Mutating a nanobody against a resolvase-type recombinase domain

The most distinctive residue of this site is a phenylalanine on a β-strand, flanked by a glutamate on one side and an isoleucine and a lysine on the other, with a helical surface nearby. It belongs to a resolvase/invertase-type recombinase catalytic domain-containing protein from an Actinomycetes bacterium, and the binder is a nanobody (VHH). All the structures and binding changes here are a computer model's predictions, not experimental observations.

Target sequence: MWQAYVRFSSGSTTRADVAEDEEDARKALEDAMNQLKSNGIATVGPSLVVTQDDLEFIKLEQKQQDR

Starting nanobody: QVQLVESGGGLVQPGGSLRLSCAASGFTFSDYSMAWFRQAPGKEREGVSWLESDGGSTTYVDSVKDRFTISRHNANNTVYLQMNMLKPEDTAIYYCAAANAWGRPRRPEDYDYWGQGTQVTVSS

Modelled complex:
């Protein structure tokens, strides 16, 4: 599972599952960033909403196995 | 495998110019945020310039604004830092860094890949 690691301008962070495959996850985040540029808002993964003014960065990371 | 290799450092007189290059391999260049950091002897590594993935937005630390320009050439997978009006305070090892990120990670901890550094010395 590949995740988006999101840093907001407030300093808050969160993670959202995006896709099982890296290439699918990368494409999904590219599409979300295009929506963000066009509309000022985007959905990342199933339910995370980000706005252009609130976003510092999104990083694509592979989910580590939980213990 | 991601590799970053800096070049173009050297000795230059105050007021002079240098252009640093960072050759990148092992990733799709447009997918990564890129940055230049520098570290002077006895000081912490500080950000100099940041280049967002896709869209090309750029930012600079205040001390180098209007003197330094970050740019990228996607066909060659290379990031440049043009440094003009160099001052003795600019003396440092300059590092290229990359993060698999959209937007602008700012801190060294936010970057996953680093080059070996290239020395810039500004002295009479």
């Amino acid at each position: 599972m590949w995740q988006a690691y999101v840093r907001f301008s407030s300093g808050s962070t969160t993670r959202a599952d995006v896709a099982e495959d890296e290439e699918d996850a990368r494409k999904a985040l590219e599409d979300a960033m295009n929506q963000l540029k066009s509309n000022g808002i985007a959905t990342v993964g199933p339910s995370l909403v980000v706005t252009q003014d609130d976003l510092e960065f999104i990083k694509l990371e592979q989910k580590q196995q939980d213990r | 495998q991601v590799q970053l290799v800096e070049s173009g450092g050297g000795l230059v007189q105050p007021g002079g110019s240098l252009r640093l290059s960072c050759a990148a391999s092992g990733f799709t260049f447009s997918d990564y945020s890129m940055a230049w950091f520098r570290q002077a002897p006895g000081k912490e590594r500080e950000g100099v310039s940041w280049l967002e993935s896709d869209g090309g937005s750029t930012t600079y630390v205040d001390s180098v604004k209007d003197r330094f320009t970050i740019s990228r050439h996607n066909a060659n997978n290379t990031v440049y830092l043009q440094m003009n009006m160099l001052k003795p305070e600019d003396t440092a090892i300059y590092y290229c860094a990359a993060a698999n990120a959209w937007g602008r990670p700012r801190r060294p901890e936010d970057y996953d890949y680093w080059g070996q550094g290239t020395q810039v010395t500004v002295s009479s």

Numbering runs sequentially along each chain and follows no antibody scheme. Each variant is made from the best design so far, called the reference, and is compared with it.

At the start, the nanobody engages through CDR3, which lies along the target strand carrying that phenylalanine, F57. Binder W102 and R104 form backbone-to-backbone hydrogen bonds with target I58 and E56, respectively, and the tryptophan side chain reaches across to the helix. Binder P105 and D110 rest against F57. Among the polar contacts, binder N100 hydrogen-bonds to target R26, while binder D110 and D112 form salt bridges with target R7 and K59, respectively.

G103→I, in CDR3, gives a poorer predicted binder. The glycine only grazes target E56 and F57, but it sits between the residues that pair with the target's backbone. With isoleucine the model cannot place the nanobody reliably, so there are no new contacts to inspect. A bulky, β-branched residue probably lacks either the room or the backbone freedom that this spot requires.

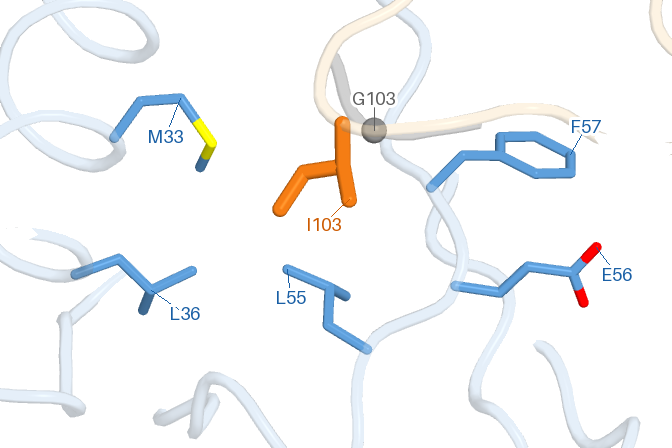
G103→I beside target E56 and F57, with the old residue in gray, the new side chain in orange and target residues in blue. Only one of the repeated predictions is pictured each time, with dashes for its possible hydrogen bonds; the text follows the consensus of the predictions, so the two can differ.

With P105→E and D110→E together in CDR3, the modelled interface deteriorates. Both original residues lean on target F57, and D110 also has its salt bridge to target R7 and a backbone hydrogen bond with target K59. The variant has no dependable bound arrangement. Putting a carboxylate where proline meets an aromatic ring is a plausible cause, though the two mutations cannot be separated here.

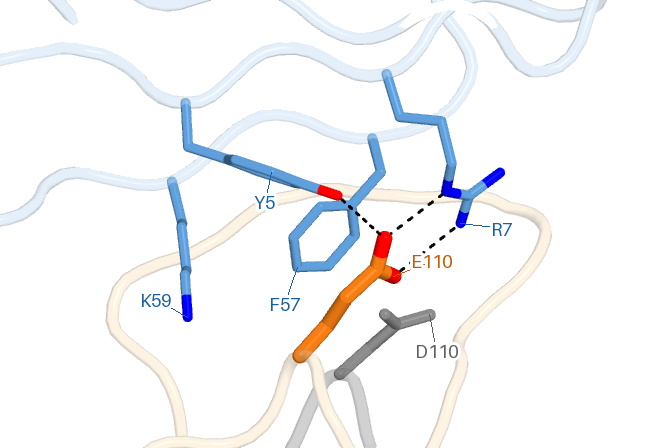
D110→E with target Y5, R7, F57 and K59.

W102→F leaves the score about level. The CDR3 tryptophan covers R26, L29, E30 and M33 on the target helix and I58 and L60 on the strand. Phenylalanine packs against only L29, E30 and M33, while keeping the backbone bond to I58. A smaller ring apparently covers enough of this largely hydrophobic patch, but it brings no gain and is not kept.

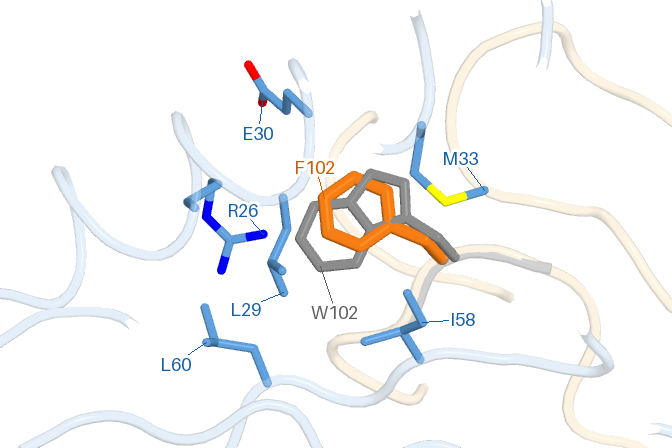
W102→F among target R26, L29, E30, M33, I58 and L60.

W102→I is likewise neither a better nor a poorer predicted binder. Isoleucine touches target L29, M33 and I58 and preserves the backbone pairing, giving up the tryptophan's contacts with R26, E30 and L60. In this background, at least, a nonpolar side chain seems to serve without being aromatic. The tryptophan stays.

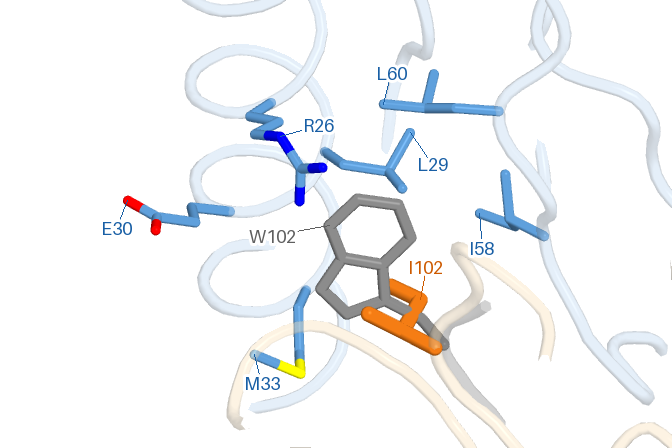
W102→I with target L29, M33, I58 and their neighbours.

D31→W, in CDR1, makes little difference to the score. The aspartate has no stable contact with the target, whereas tryptophan lies against target R26 and hydrogen-bonds to target E30. Meanwhile binder W102 loses its packing against target I58, so the gain at the edge may be offset at the centre.

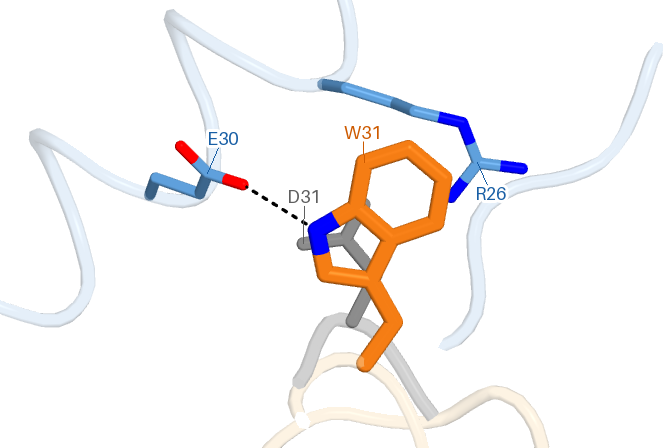
D31→W next to target R26 and E30.

The CDR3 pair A99→D and D110→K is inferior by the score. Binder A99 only brushes target K59, while D110 engages target R7, F57 and K59, and no trustworthy placement emerges once both are changed. A lysine at 110 could be repelled by R7 and K59, and an aspartate at 99 could disturb the base of the loop. Either or both may be responsible.

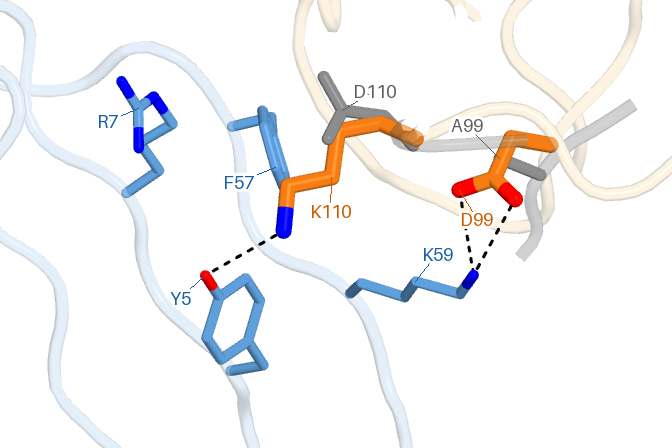
A99→D and D110→K with target Y5, R7, F57 and K59.

After D31→L, predicted binding is essentially unchanged. Leucine gives this otherwise unengaged CDR1 position contact with target R26 and E30, and again binder W102 stops packing against target I58. As with tryptophan here, touching more of the helix brings no net benefit. The starting design is still the reference.

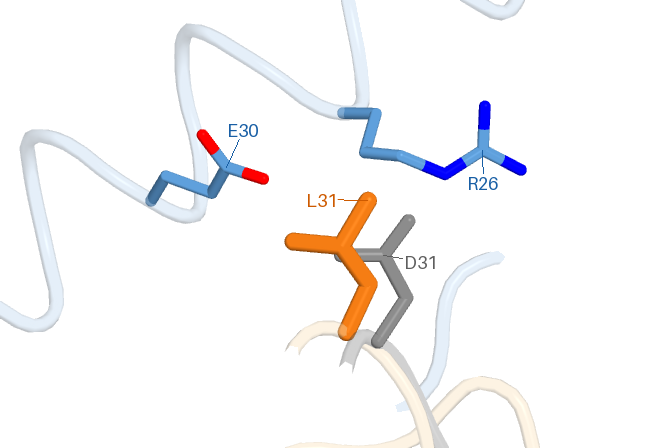
D31→L next to target R26 and E30.

D110→N yields a better predicted binder and becomes the reference. The aspartate forms a salt bridge with target R7 but also sits close to the negative charge of target E56. Asparagine, nearly the same shape but neutral, drops both interactions and keeps the packing against F57 and the backbone hydrogen bond with K59. Elsewhere, D54 in the binder's CDR2 gains a salt bridge to target K37. Relief of the repulsion, perhaps together with that new pair, appears to outweigh the lost attraction. A salt bridge is best judged alongside the other charges around it.

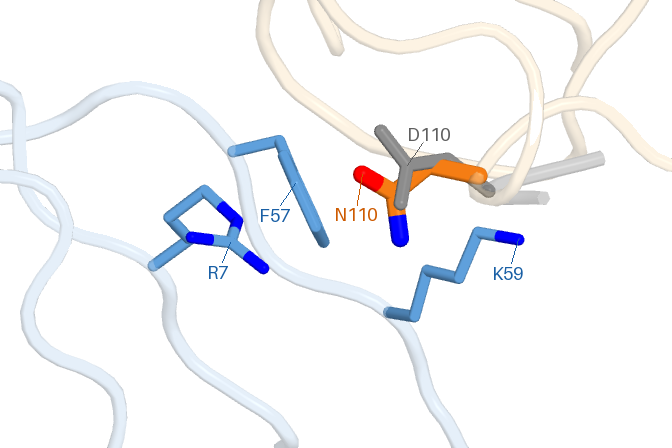
D110→N with target R7, F57 and K59.

The modelled interface improves with A101→V, which is carried forward alongside N110. Alanine at this CDR3 position touches only target K59, whereas valine reaches F57 as well. Side chains two apart on a strand point the same way, so a modestly larger nonpolar residue can span the ring and the lysine's hydrocarbon stem. That extra packing probably accounts for the gain, which comes even though binder N110 loses its backbone hydrogen bond with K59.

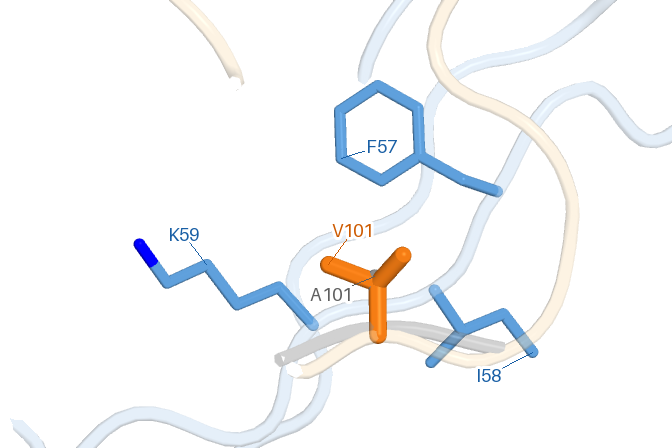
A101→V against target F57, I58 and K59.

W102→F, now made in the V101 and N110 background, scores about the same as the reference. Here the tryptophan packs against target L29, E30, M33, I58 and L60 and also hydrogen-bonds to E30. Phenylalanine retains the helix packing and the backbone bond to I58, which suggests that the hydrogen bond to E30 is dispensable. The reference keeps W102.

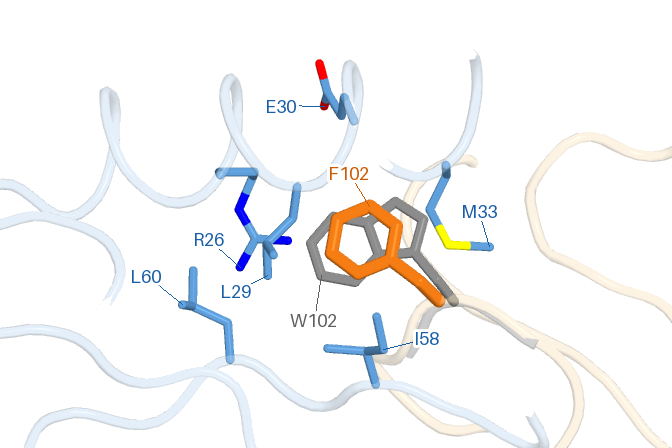
W102→F with target L29, E30, M33 and nearby residues.

P105→L is a far poorer predicted binder. Proline sits against target F57, and with leucine the model finds no convincing way to dock the nanobody. Since leucine is amply hydrophobic, the likely loss is something particular to proline, such as its compact ring or the restraint it puts on the CDR3 backbone.

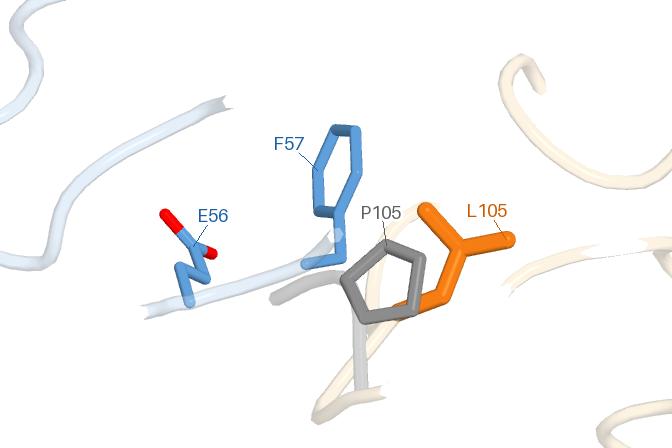
P105→L beside target E56 and F57.

Combining W102→I with R106→K in CDR3 makes the modelled interface deteriorate sharply. Isoleucine holds on to target L29 and M33 and the backbone bond to I58, but loses the tryptophan's packing against E30, I58 and L60 and its hydrogen bond to E30. Lysine keeps the arginine's backbone hydrogen bond with target E56 and adds some packing there. It is tempting to blame the lysine, because W102→I alone is neutral in the starting design. However, the background has changed and isoleucine no longer packs against I58, so the cause remains open.

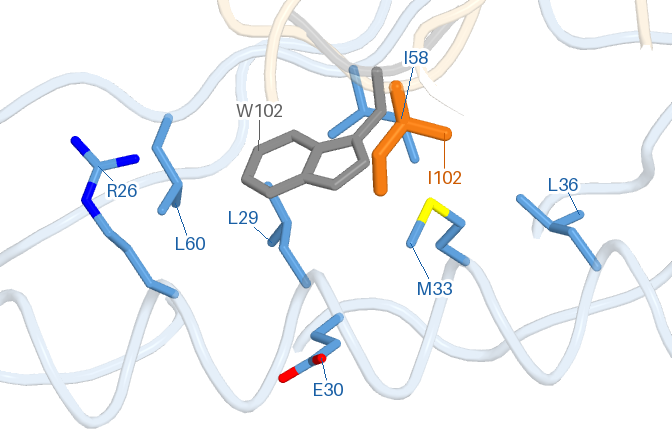
W102→I among target L29, E30, M33, I58 and L60.

V101→K is far inferior by the score. Lysine still lies against target F57 and K59, as valine does, but the salt bridge between binder D112 and K59 disappears. A reasonable reading is that a positive charge placed right beside K59 repels it and disrupts that pairing. The same packing partners can evidently hide very different electrostatics.

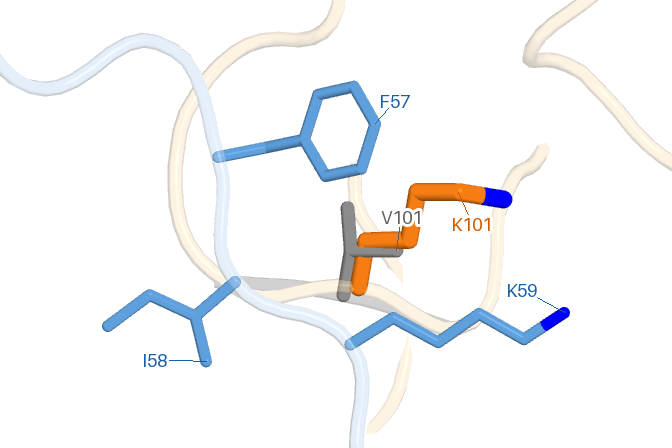
V101→K against target F57, I58 and K59.

W102→N produces a much poorer predicted binder. The backbone bond to target I58 survives, but of the tryptophan's broad side-chain footprint only the contact with M33 remains. Phenylalanine and isoleucine, each tolerated as a single mutation, both reach target L29 as well. Asparagine is presumably too small and polar to cover this patch, and backbone pairing alone does not make up for it.

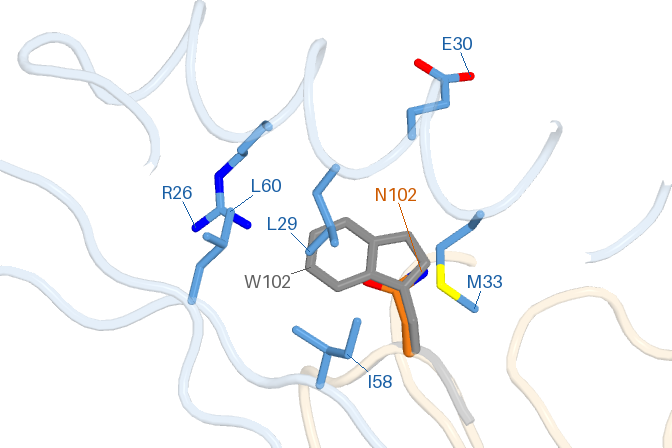
W102→N with target L29, M33, I58 and surrounding residues.

With P105→G the modelled interface deteriorates markedly. Glycine hardly reaches target F57, and both the salt bridge from binder D54 to target K37 and the backbone hydrogen bond from binder R106 to target E56 are lost. Binder D31 now packs against target R26 and forms a salt bridge with it, while coming near the like charge of target E30. Changes across all three CDRs suggest that a more flexible loop lets the whole nanobody shift.

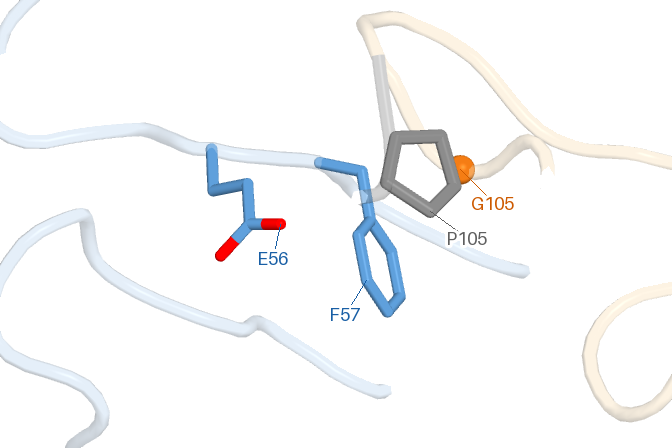
P105→G beside target E56 and F57.

P105→V also comes out far inferior by the score. Valine preserves the packing against target F57, yet binder D54 and R106 again lose their bonds to target K37 and E56, and binder D31 again approaches the negative charge of target E30. Contact with F57 is therefore not sufficient. Together with the leucine and glycine results, this points to proline's control of loop shape as the likely reason it matters.

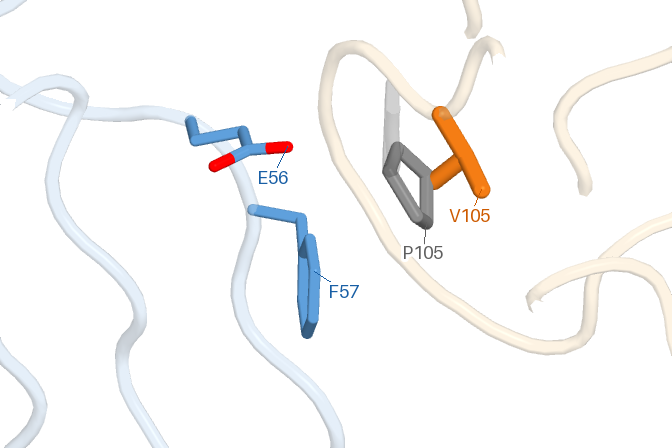
P105→V beside target E56 and F57.

E52→K in CDR2 plus R107→K in CDR3 gives a much poorer predicted binder. Binder E52 makes only glancing contact with target K37, and its replacement has no lasting contact at all. At 107, lysine remains near the positive charge of target R7, just as arginine does. The visible loss is the salt bridge from binder D54 to K37. Reversing a nearby charge might upset that pair, but neither mutation is tested alone.

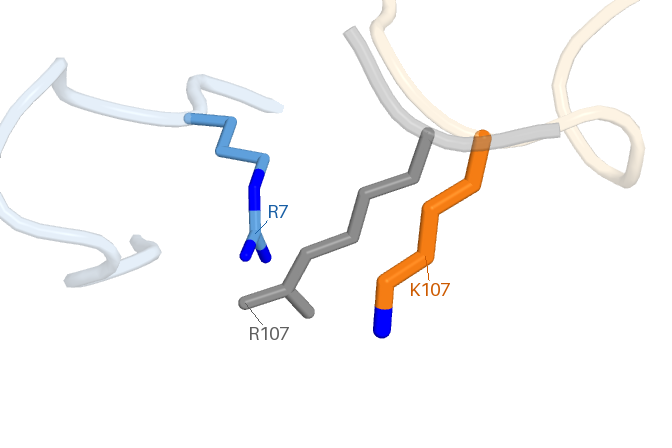
R107→K near target R7.

N100→R with R104→K, both in CDR3, is superior by the score and becomes the reference. In the preceding reference, N100 only skims target R26 and K59. The longer arginine reaches a salt bridge with E22 on the target helix and lies against R26, despite their like charges. Lysine at 104 keeps the same backbone pairing with target E56, and binder W102 regains its packing against R26. The new contacts make R100 the more obvious explanation, but the improvement can only be assigned to the pair.

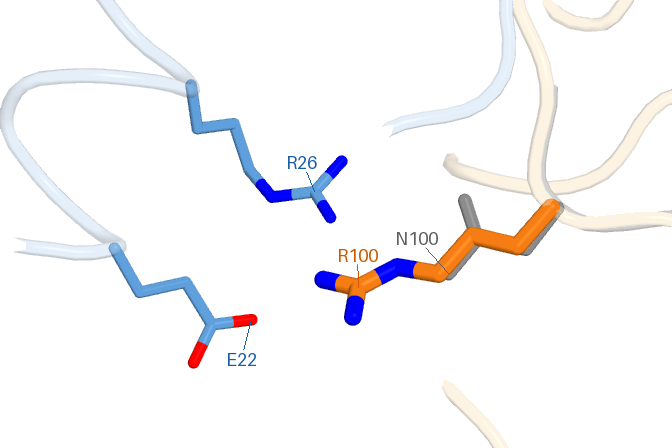
N100→R with target E22 and R26.

That variant is the best design overall. It carries N100→R, A101→V, R104→K and D110→N, all in CDR3. It is a far better predicted binder than the starting nanobody, and its interface is modelled with confidence.

Final nanobody: QVQLVESGGGLVQPGGSLRLSCAASGFTFSDYSMAWFRQAPGKEREGVSWLESDGGSTTYVDSVKDRFTISRHNANNTVYLQMNMLKPEDTAIYYCAAARVWGKPRRPENYDYWGQGTQVTVSS

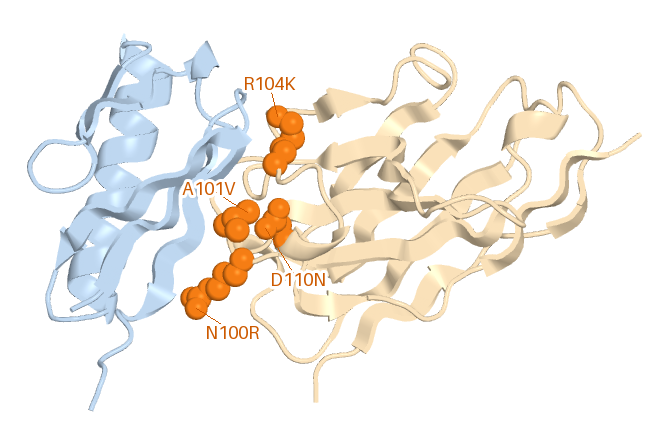
The whole final complex, with the target in pale blue, the binder in pale orange and the side chains that differ from the start as orange spheres.

For this target, the predictions favor a CDR3 that pairs with the strand, through the backbone of binder positions 102 and 104 and target I58 and E56, and surrounds target F57 with compact side chains. Those are valine at 101, proline at 105 and a neutral asparagine at 110, with glycine retained at 103. Position 102 calls for a sizeable hydrophobic residue over target L29 and M33. Tryptophan and phenylalanine do about equally well there, while isoleucine is shown to be tolerated only in the starting background.

Around that core, the favored design pairs binder D112 with target K59, D54 with target K37 and R100 with target E22, although R100 is tested only together with K104. The predictions argue against replacing P105, putting a bulky branched residue at 103, a small polar one at 102, or a positive charge at 101 next to the target's lysine. They also advise care with changes that cost the salt bridge to K37, and they show no benefit from adding hydrophobic contact at binder position 31.